Reading the interface of a minibinder, mutation by mutation

A tyrosine on an exposed strand of the target offers a partner both backbone hydrogen bonds and an aromatic ring to lean on. The target is a plasmid stabilization system protein from the Microgenomates group, and its partner here is a 63-residue minibinder. All structures and binding effects below are computed, not measured.

Target sequence: MIKKFYYSSQFEKNFSKLEKNLRTEAIEELNSFAENPEQTHYRIHPLRKKFSGWFSMTISPDLLIIFKFTKADHSAVLVHNIGTHEIYLN

Starting binder: MKIVEVEVGGVTRSVPARELDRVEEDEDFIYVKDKDGNTILLLNRKDHPDAVERYAAEIAAEQ

Modelled complex:
Amino acid sequence: MIKKFYYSSQFEKNFSKLEKNLRTEAIEELNSFAENPEQTHYRIHPLRKKFSGWFSMTISPDLLIIFKFTKADHSAVLVHNIGTHEIYLN
Amino acid sequence: MKIVEVEVGGVTRSVPARELDRVEEDEDFIYVKDKDGNTILLLNRKDHPDAVERYAAEIAAEQ
């Protein structure tokens, strides 16, 4: 169970550009992840190279979130970015 | 230390009250921010209709 999210300014910038239904869907998926991380496991993948230690969460075919755990017990998450696969290039 | 709690999607979220800096909103969401500009609570307006007023009061109480 995740009790705290931090959302970066980069996440907010890209989130605000999304259509309303995608913004709602992203938040609902993060809330589902917070309630039961194991039920959302299939959408979550560890990242490599410059994002080693980070994860992606797939929201829809062309929309994903990059995040990391900020506590050893995984009770807190930093939500770094949202967008298409192009966010891996930054 | 005072902790602010709020139910979001079936989970109680917890934030130290002293981290609250300001509240911003758009048509659909409320963004409660810390002094570094990070959002620490991101709330759907329809699920949290009193949030702007609540967090403005919480921020005022910490000053």

Binder T39 pairs backbones with that tyrosine, target Y7, and binder S14 does likewise with target K3, while binder F29 and L42 reach the neighboring helical surface. Each round mutates the baseline, the best binder so far, and mutations are carried forward only where stated.

Round 1 makes N38D/N44F. N38 grazes target Y7, S8, S9 and E12, and N44 has no lasting contact. The model expects binding to rise sharply. D38 remains peripheral, but F44 settles against target T24, I27 and E28. Covering this helix with a nonpolar ring is the likely gain, although the mutations are not tested separately. Both enter the baseline.

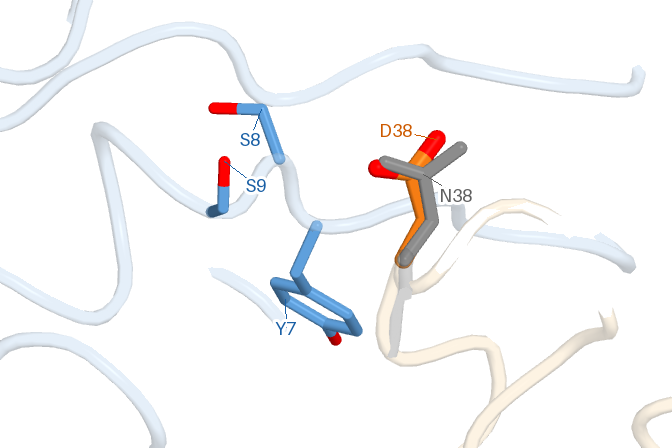
N38D beside target Y7, S8 and S9, with the old side chain gray, the new one orange and target residues blue. These views use one predicted model apiece and draw its polar contacts as dashes; some don't hold up in repeat predictions, and the text doesn't count them.

Round 2 tries G10E/L42Y. G10 brushes target E35, and L42 rests against target Y7 and I27. The pair is predicted to weaken binding greatly. No reliable complex emerges, so reasons are conjecture: tyrosine may not fit the leucine's space, and glutamate may repel target E35.

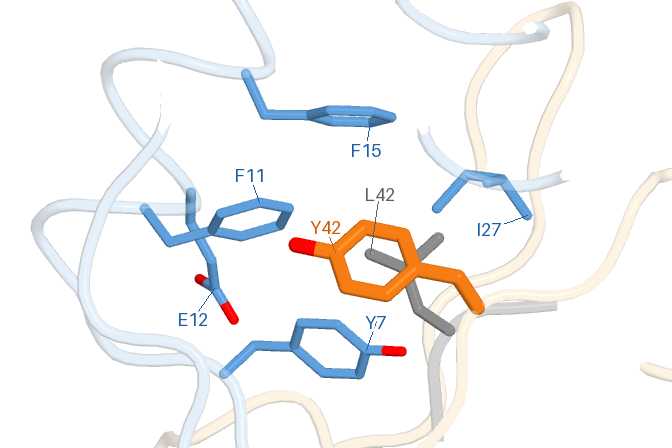
L42Y among target Y7, F11, E12, F15 and I27.

Round 3, E19S/F44I, changes a loop residue salt-bridged to target K4 and the ring lying on the helix. The model suggests that affinity ends up lower than before. S19 loses the bridge, I44 reaches only target I27, and backbone hydrogen bonds to target K3 and E12 disappear. These losses plausibly outweigh some added packing by binder F29 and L42.

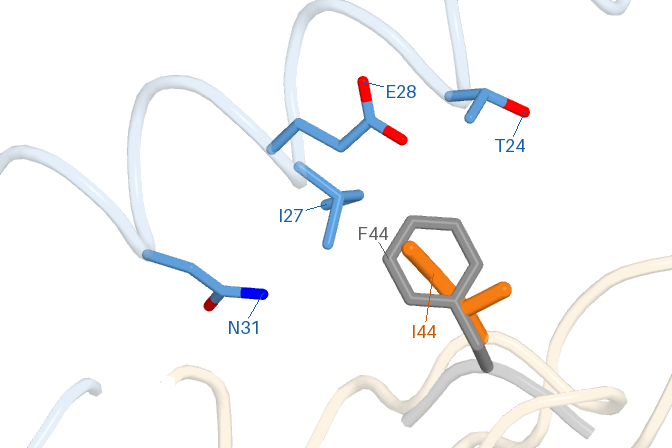
F44I beside target T24, I27, E28 and N31.

Round 4 introduces T12I/L42F, where T12 skims target K3 and L42 contacts target Y7 and I27. Predicted affinity falls far below the baseline, and the binder cannot be placed with confidence. Phenylalanine lacks tyrosine's hydroxyl, so the two results at position 42 hint at trouble with shape more than polarity.

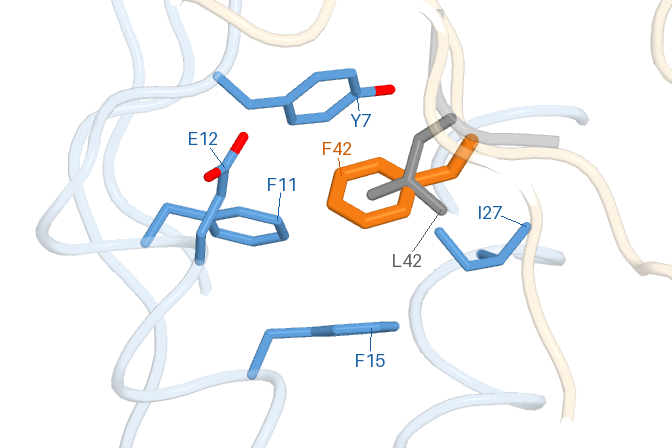
L42F among target Y7, F11, E12, F15 and I27.

In round 5, D26I/D34M replaces one aspartate bridged to target R23 and another just reaching target Y6. The variant is expected to bind about as well as before, and is not kept. M34 packs against target Y6, and I26 makes no stable contact. Binder E27 takes up a bridge to target R23, perhaps compensating, while binder E19 loses its bridge to target K4.

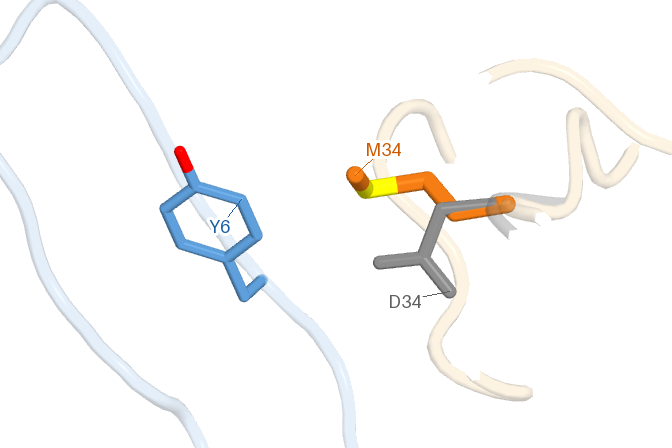
D34M beside target Y6.

Round 6 makes V11F/F29W. V11 lies against target M1, A34 and E35, and F29 against target F15, R23 and I27. The model expects binding to fall steeply and finds no convincing arrangement. Both side chains grow, so either may overfill its site.

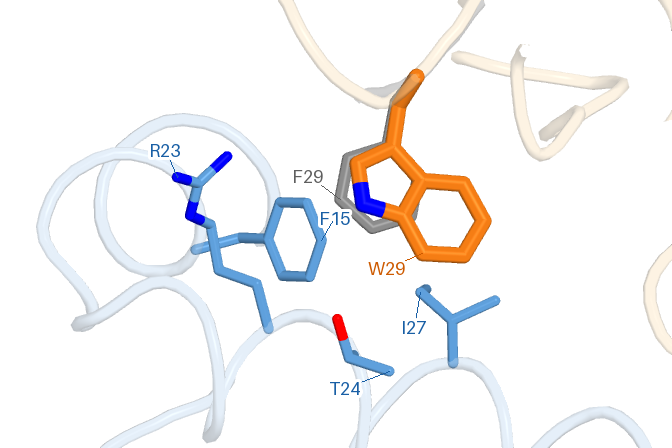
F29W laid onto the earlier design's pose, with target F15, R23, T24 and I27.

Round 7 combines L42Y/F44I, at two positions that share target I27. This is predicted to weaken binding severely, leaving no dependable complex. Because the F44I variant of round 3 still docks, suspicion falls mainly on the tyrosine.

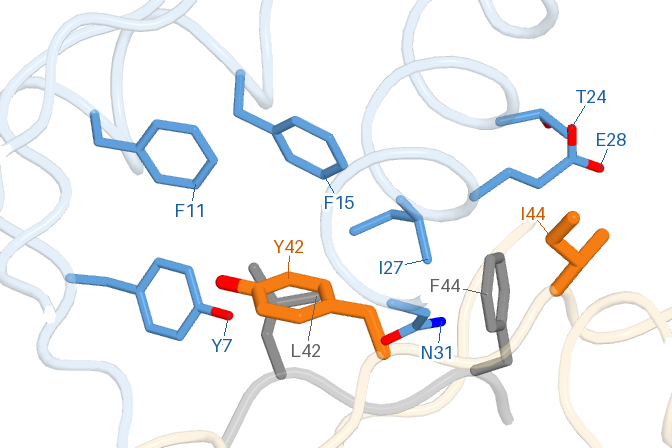
L42Y/F44I with target Y7, F11, F15, T24, I27, E28 and N31.

Round 8, F29L/L42V, shrinks two side chains that both meet target I27. The model suggests much lower affinity, with the binder's placement uncertain. Smaller residues may leave gaps in the nonpolar center of the interface.

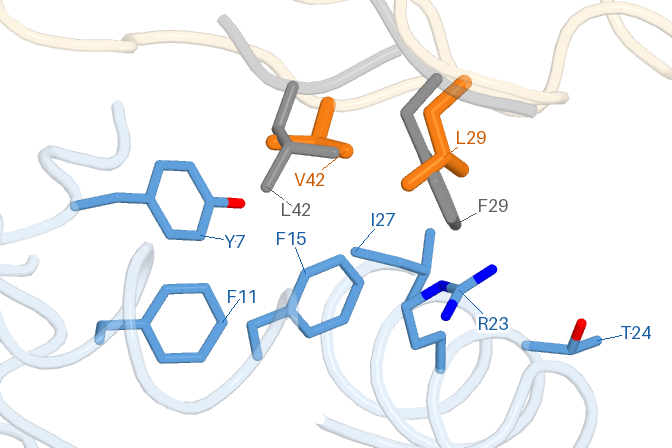
F29L/L42V with target Y7, F11, F15, R23, T24 and I27.

Round 9 tries V11L/L42I, altering the contact with target M1, A34 and E35 and that with target Y7 and I27. Computed affinity drops far below the baseline, and no trustworthy pose remains. Both mutations preserve hydrophobicity, which suggests that length or branching matters at one or both sites.

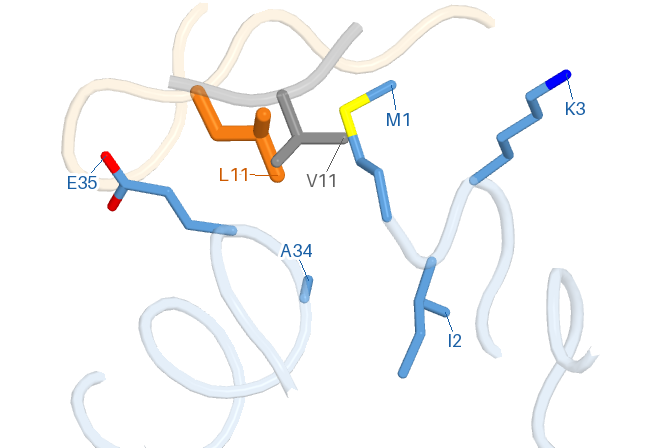
V11L among target M1, I2, K3, A34 and E35.

Round 10 makes S14E/T39E at the residues that pair backbones with target K3 and Y7. T39 also hydrogen-bonds to target E12. The variant is expected to be far less able to bind, and its contacts are unresolved. A glutamate at position 39 could repel target E12 and disturb the strand pairing.

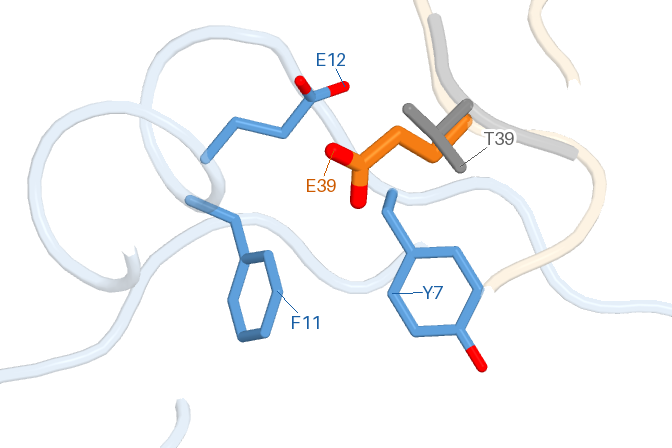
T39E laid onto the earlier design's pose, with target Y7, F11 and E12.

Round 11, E19F/D26Q, removes acids bridged to target K4 and R23. The model expects binding to fall. Neither new residue holds a contact, and binder E27 again engages target R23. Round 5 loses the same bridges at no clear cost, so the contacts do not explain this decline.

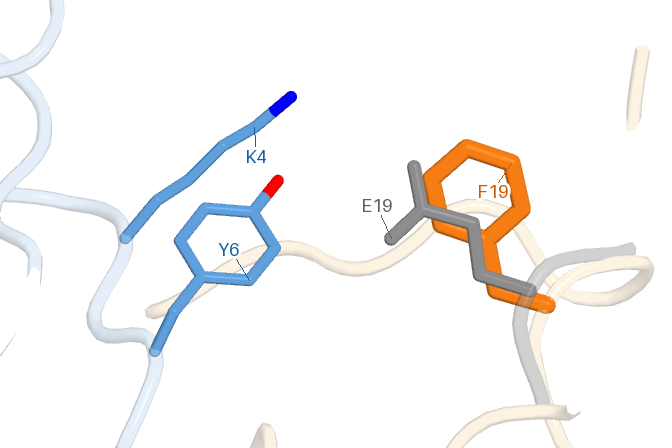
E19F near target K4 and Y6.

Round 12 introduces D28T/L42V. D28 forms salt bridges with target K20 and R23, while L42 touches target Y7 and I27. The pair is predicted to weaken binding greatly, and yields no credible complex. Lost charge pairing, looser packing or both could be responsible.

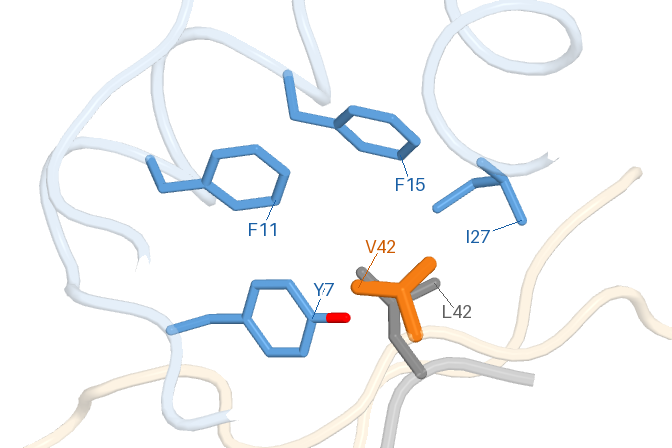
L42V among target Y7, F11, F15 and I27.

Round 13, T39S/I40V, trims one carbon each from the residue contacting target Y7 and E12 and its neighbor on target Y6. The model suggests that affinity is higher than before. Both positions keep their contacts, and binder D38 now packs against target S8, though binder D26 loses its bridge to target R23. Slimmer side chains may let the strand seat more comfortably. Both mutations join the baseline.

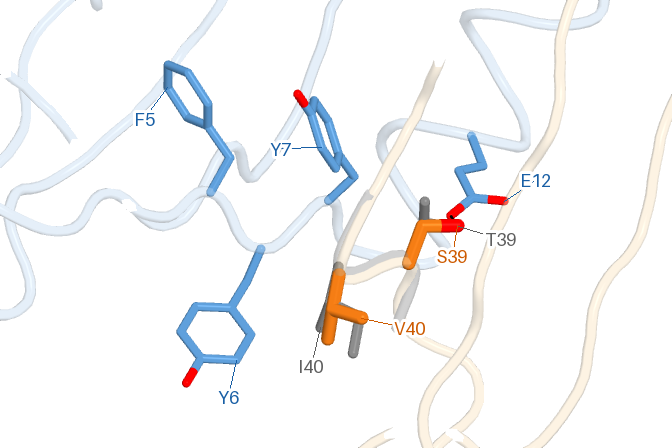
T39S/I40V beside target F5, Y6, Y7 and E12.

Round 14 tries V8K/E19D. V8 lightly touches target N31, and E19 bridges to target K4. Predicted affinity falls steeply relative to the new baseline, with no well-defined pose. Lysine may disrupt packing around the binder's first strand, and aspartate may be too short for the bridge.

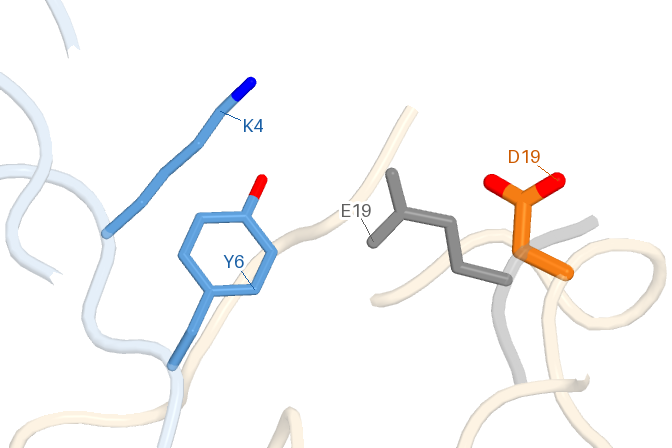
E19D near target K4 and Y6.

Round 15 makes V8A/F44S, changing the valine near target N31 and the ring over target T24, I27 and E28. The variant is expected to be much less able to bind, and does not dock reliably. Serine presumably leaves the helix uncovered, as the original asparagine does, though V8A may contribute.

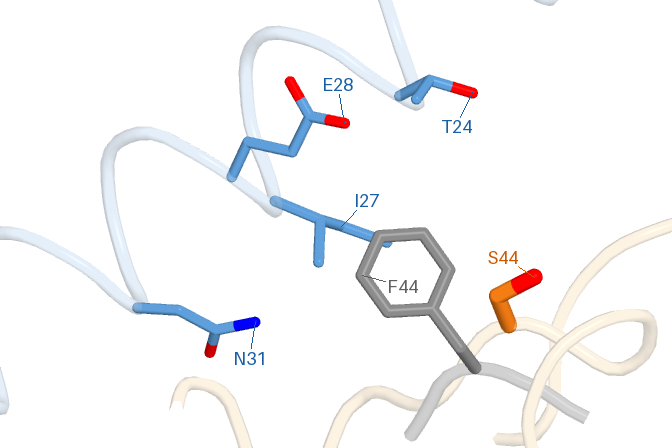
F44S beside target T24, I27, E28 and N31.

Round 16 introduces P16E/S39T. P16 grazes target K4, and S39 hydrogen-bonds to target Y7 and E12. The model expects binding to fall sharply and cannot settle on a complex. Threonine supports the interface in earlier baselines, so replacing the conformationally restricted proline is the likelier cause.

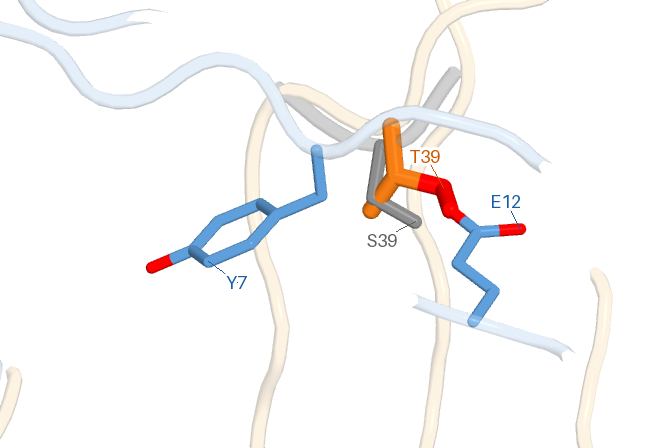
S39T beside target Y7 and E12.

Round 17, Y31H/K33Q, alters a ring resting on target F15 and a lysine bridged to target E12. This is predicted to weaken binding greatly, leaving the geometry uncertain. Histidine offers less nonpolar surface and glutamine has no charge, so both contacts may suffer.

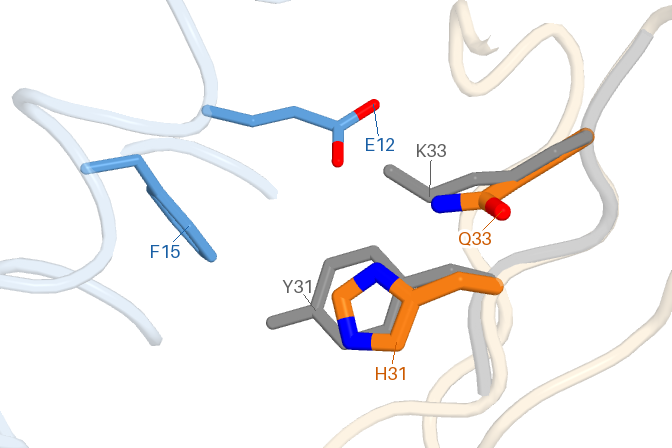
Y31H/K33Q laid onto the earlier design's pose, with target E12 and F15.

Round 18 tries F29L/L41V. F29 covers target F15, R23 and I27, whereas L41 scarcely reaches target Y7. The model suggests far lower affinity and gives no secure placement. Together with rounds 6 and 8, this hints that position 29 suits phenylalanine's size and shape, although a second mutation is always present.

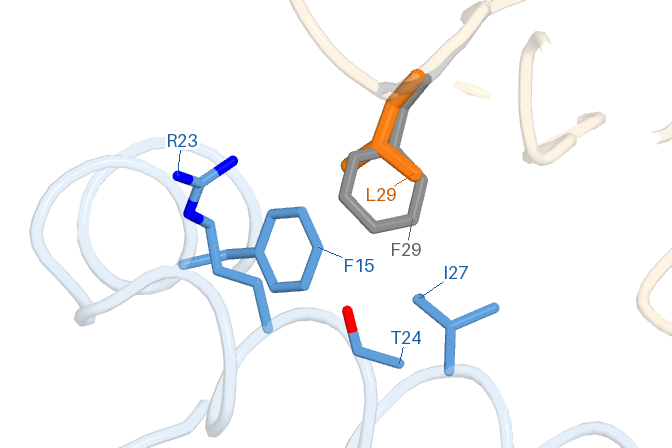
F29L laid onto the earlier design's pose, with target F15, R23, T24 and I27.

Round 19 makes E19D/D38A. E19 bridges to target K4, while D38 lies against target S8 and hydrogen-bonds to the backbone of target S9. Computed affinity falls far below the baseline. D19 loses its contact and A38 only brushes target Y7, although binder D26 regains its bridge to target R23. Aspartate suits the exposed backbone amides at the start of a helix, so losing D38 plausibly adds to any cost of shortening E19.

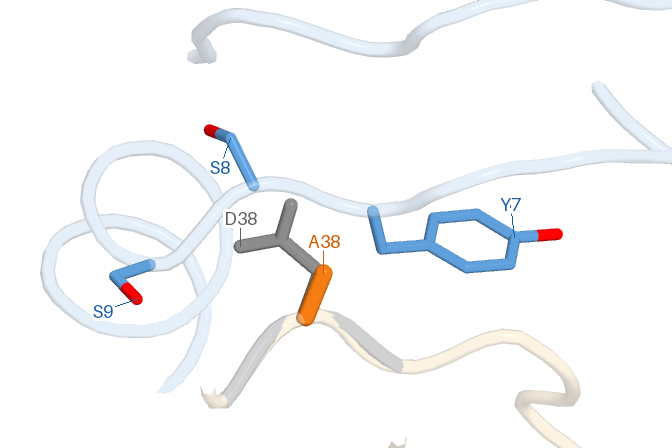
D38A beside target Y7, S8 and S9.

The best design is therefore that of round 13, N38D/T39S/I40V/N44F. Its interface is modelled with confidence, and it is predicted to bind far better than the starting binder.

Final binder: MKIVEVEVGGVTRSVPARELDRVEEDEDFIYVKDKDGDSVLLLFRKDHPDAVERYAAEIAAEQ

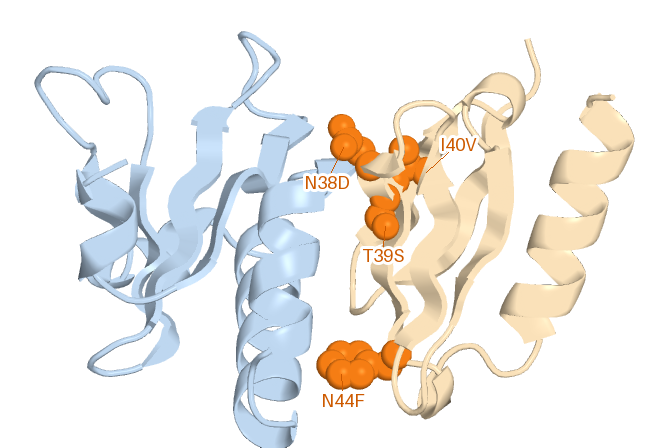
The final complex, with the target pale blue, the binder pale orange and side chains that differ from the start as orange spheres.

The predictions favor a binder that pairs backbones with target K3 and Y7 through positions 14 and 39, with compact S39 and V40 along the strand. They favor closely fitted nonpolar residues, with binder F29, L42 and F44 around target I27, binder Y31 on target F15, and binder V11 by target M1 and A34. At the rim they favor complementary polar groups: binder E19 for target K4, D28 for target K20 and R23, K33 for target E12, and D38 for the backbone of target S9. The bridge from binder D26 appears dispensable.

Because the mutations come in pairs, each preference is an inference. With that caution, the predictions argue against resizing positions 11, 29 and 44, placing an acid at 39, replacing V8 or P16 merely because they make little contact, and, most consistently, exchanging L42 for an aromatic or beta-branched residue.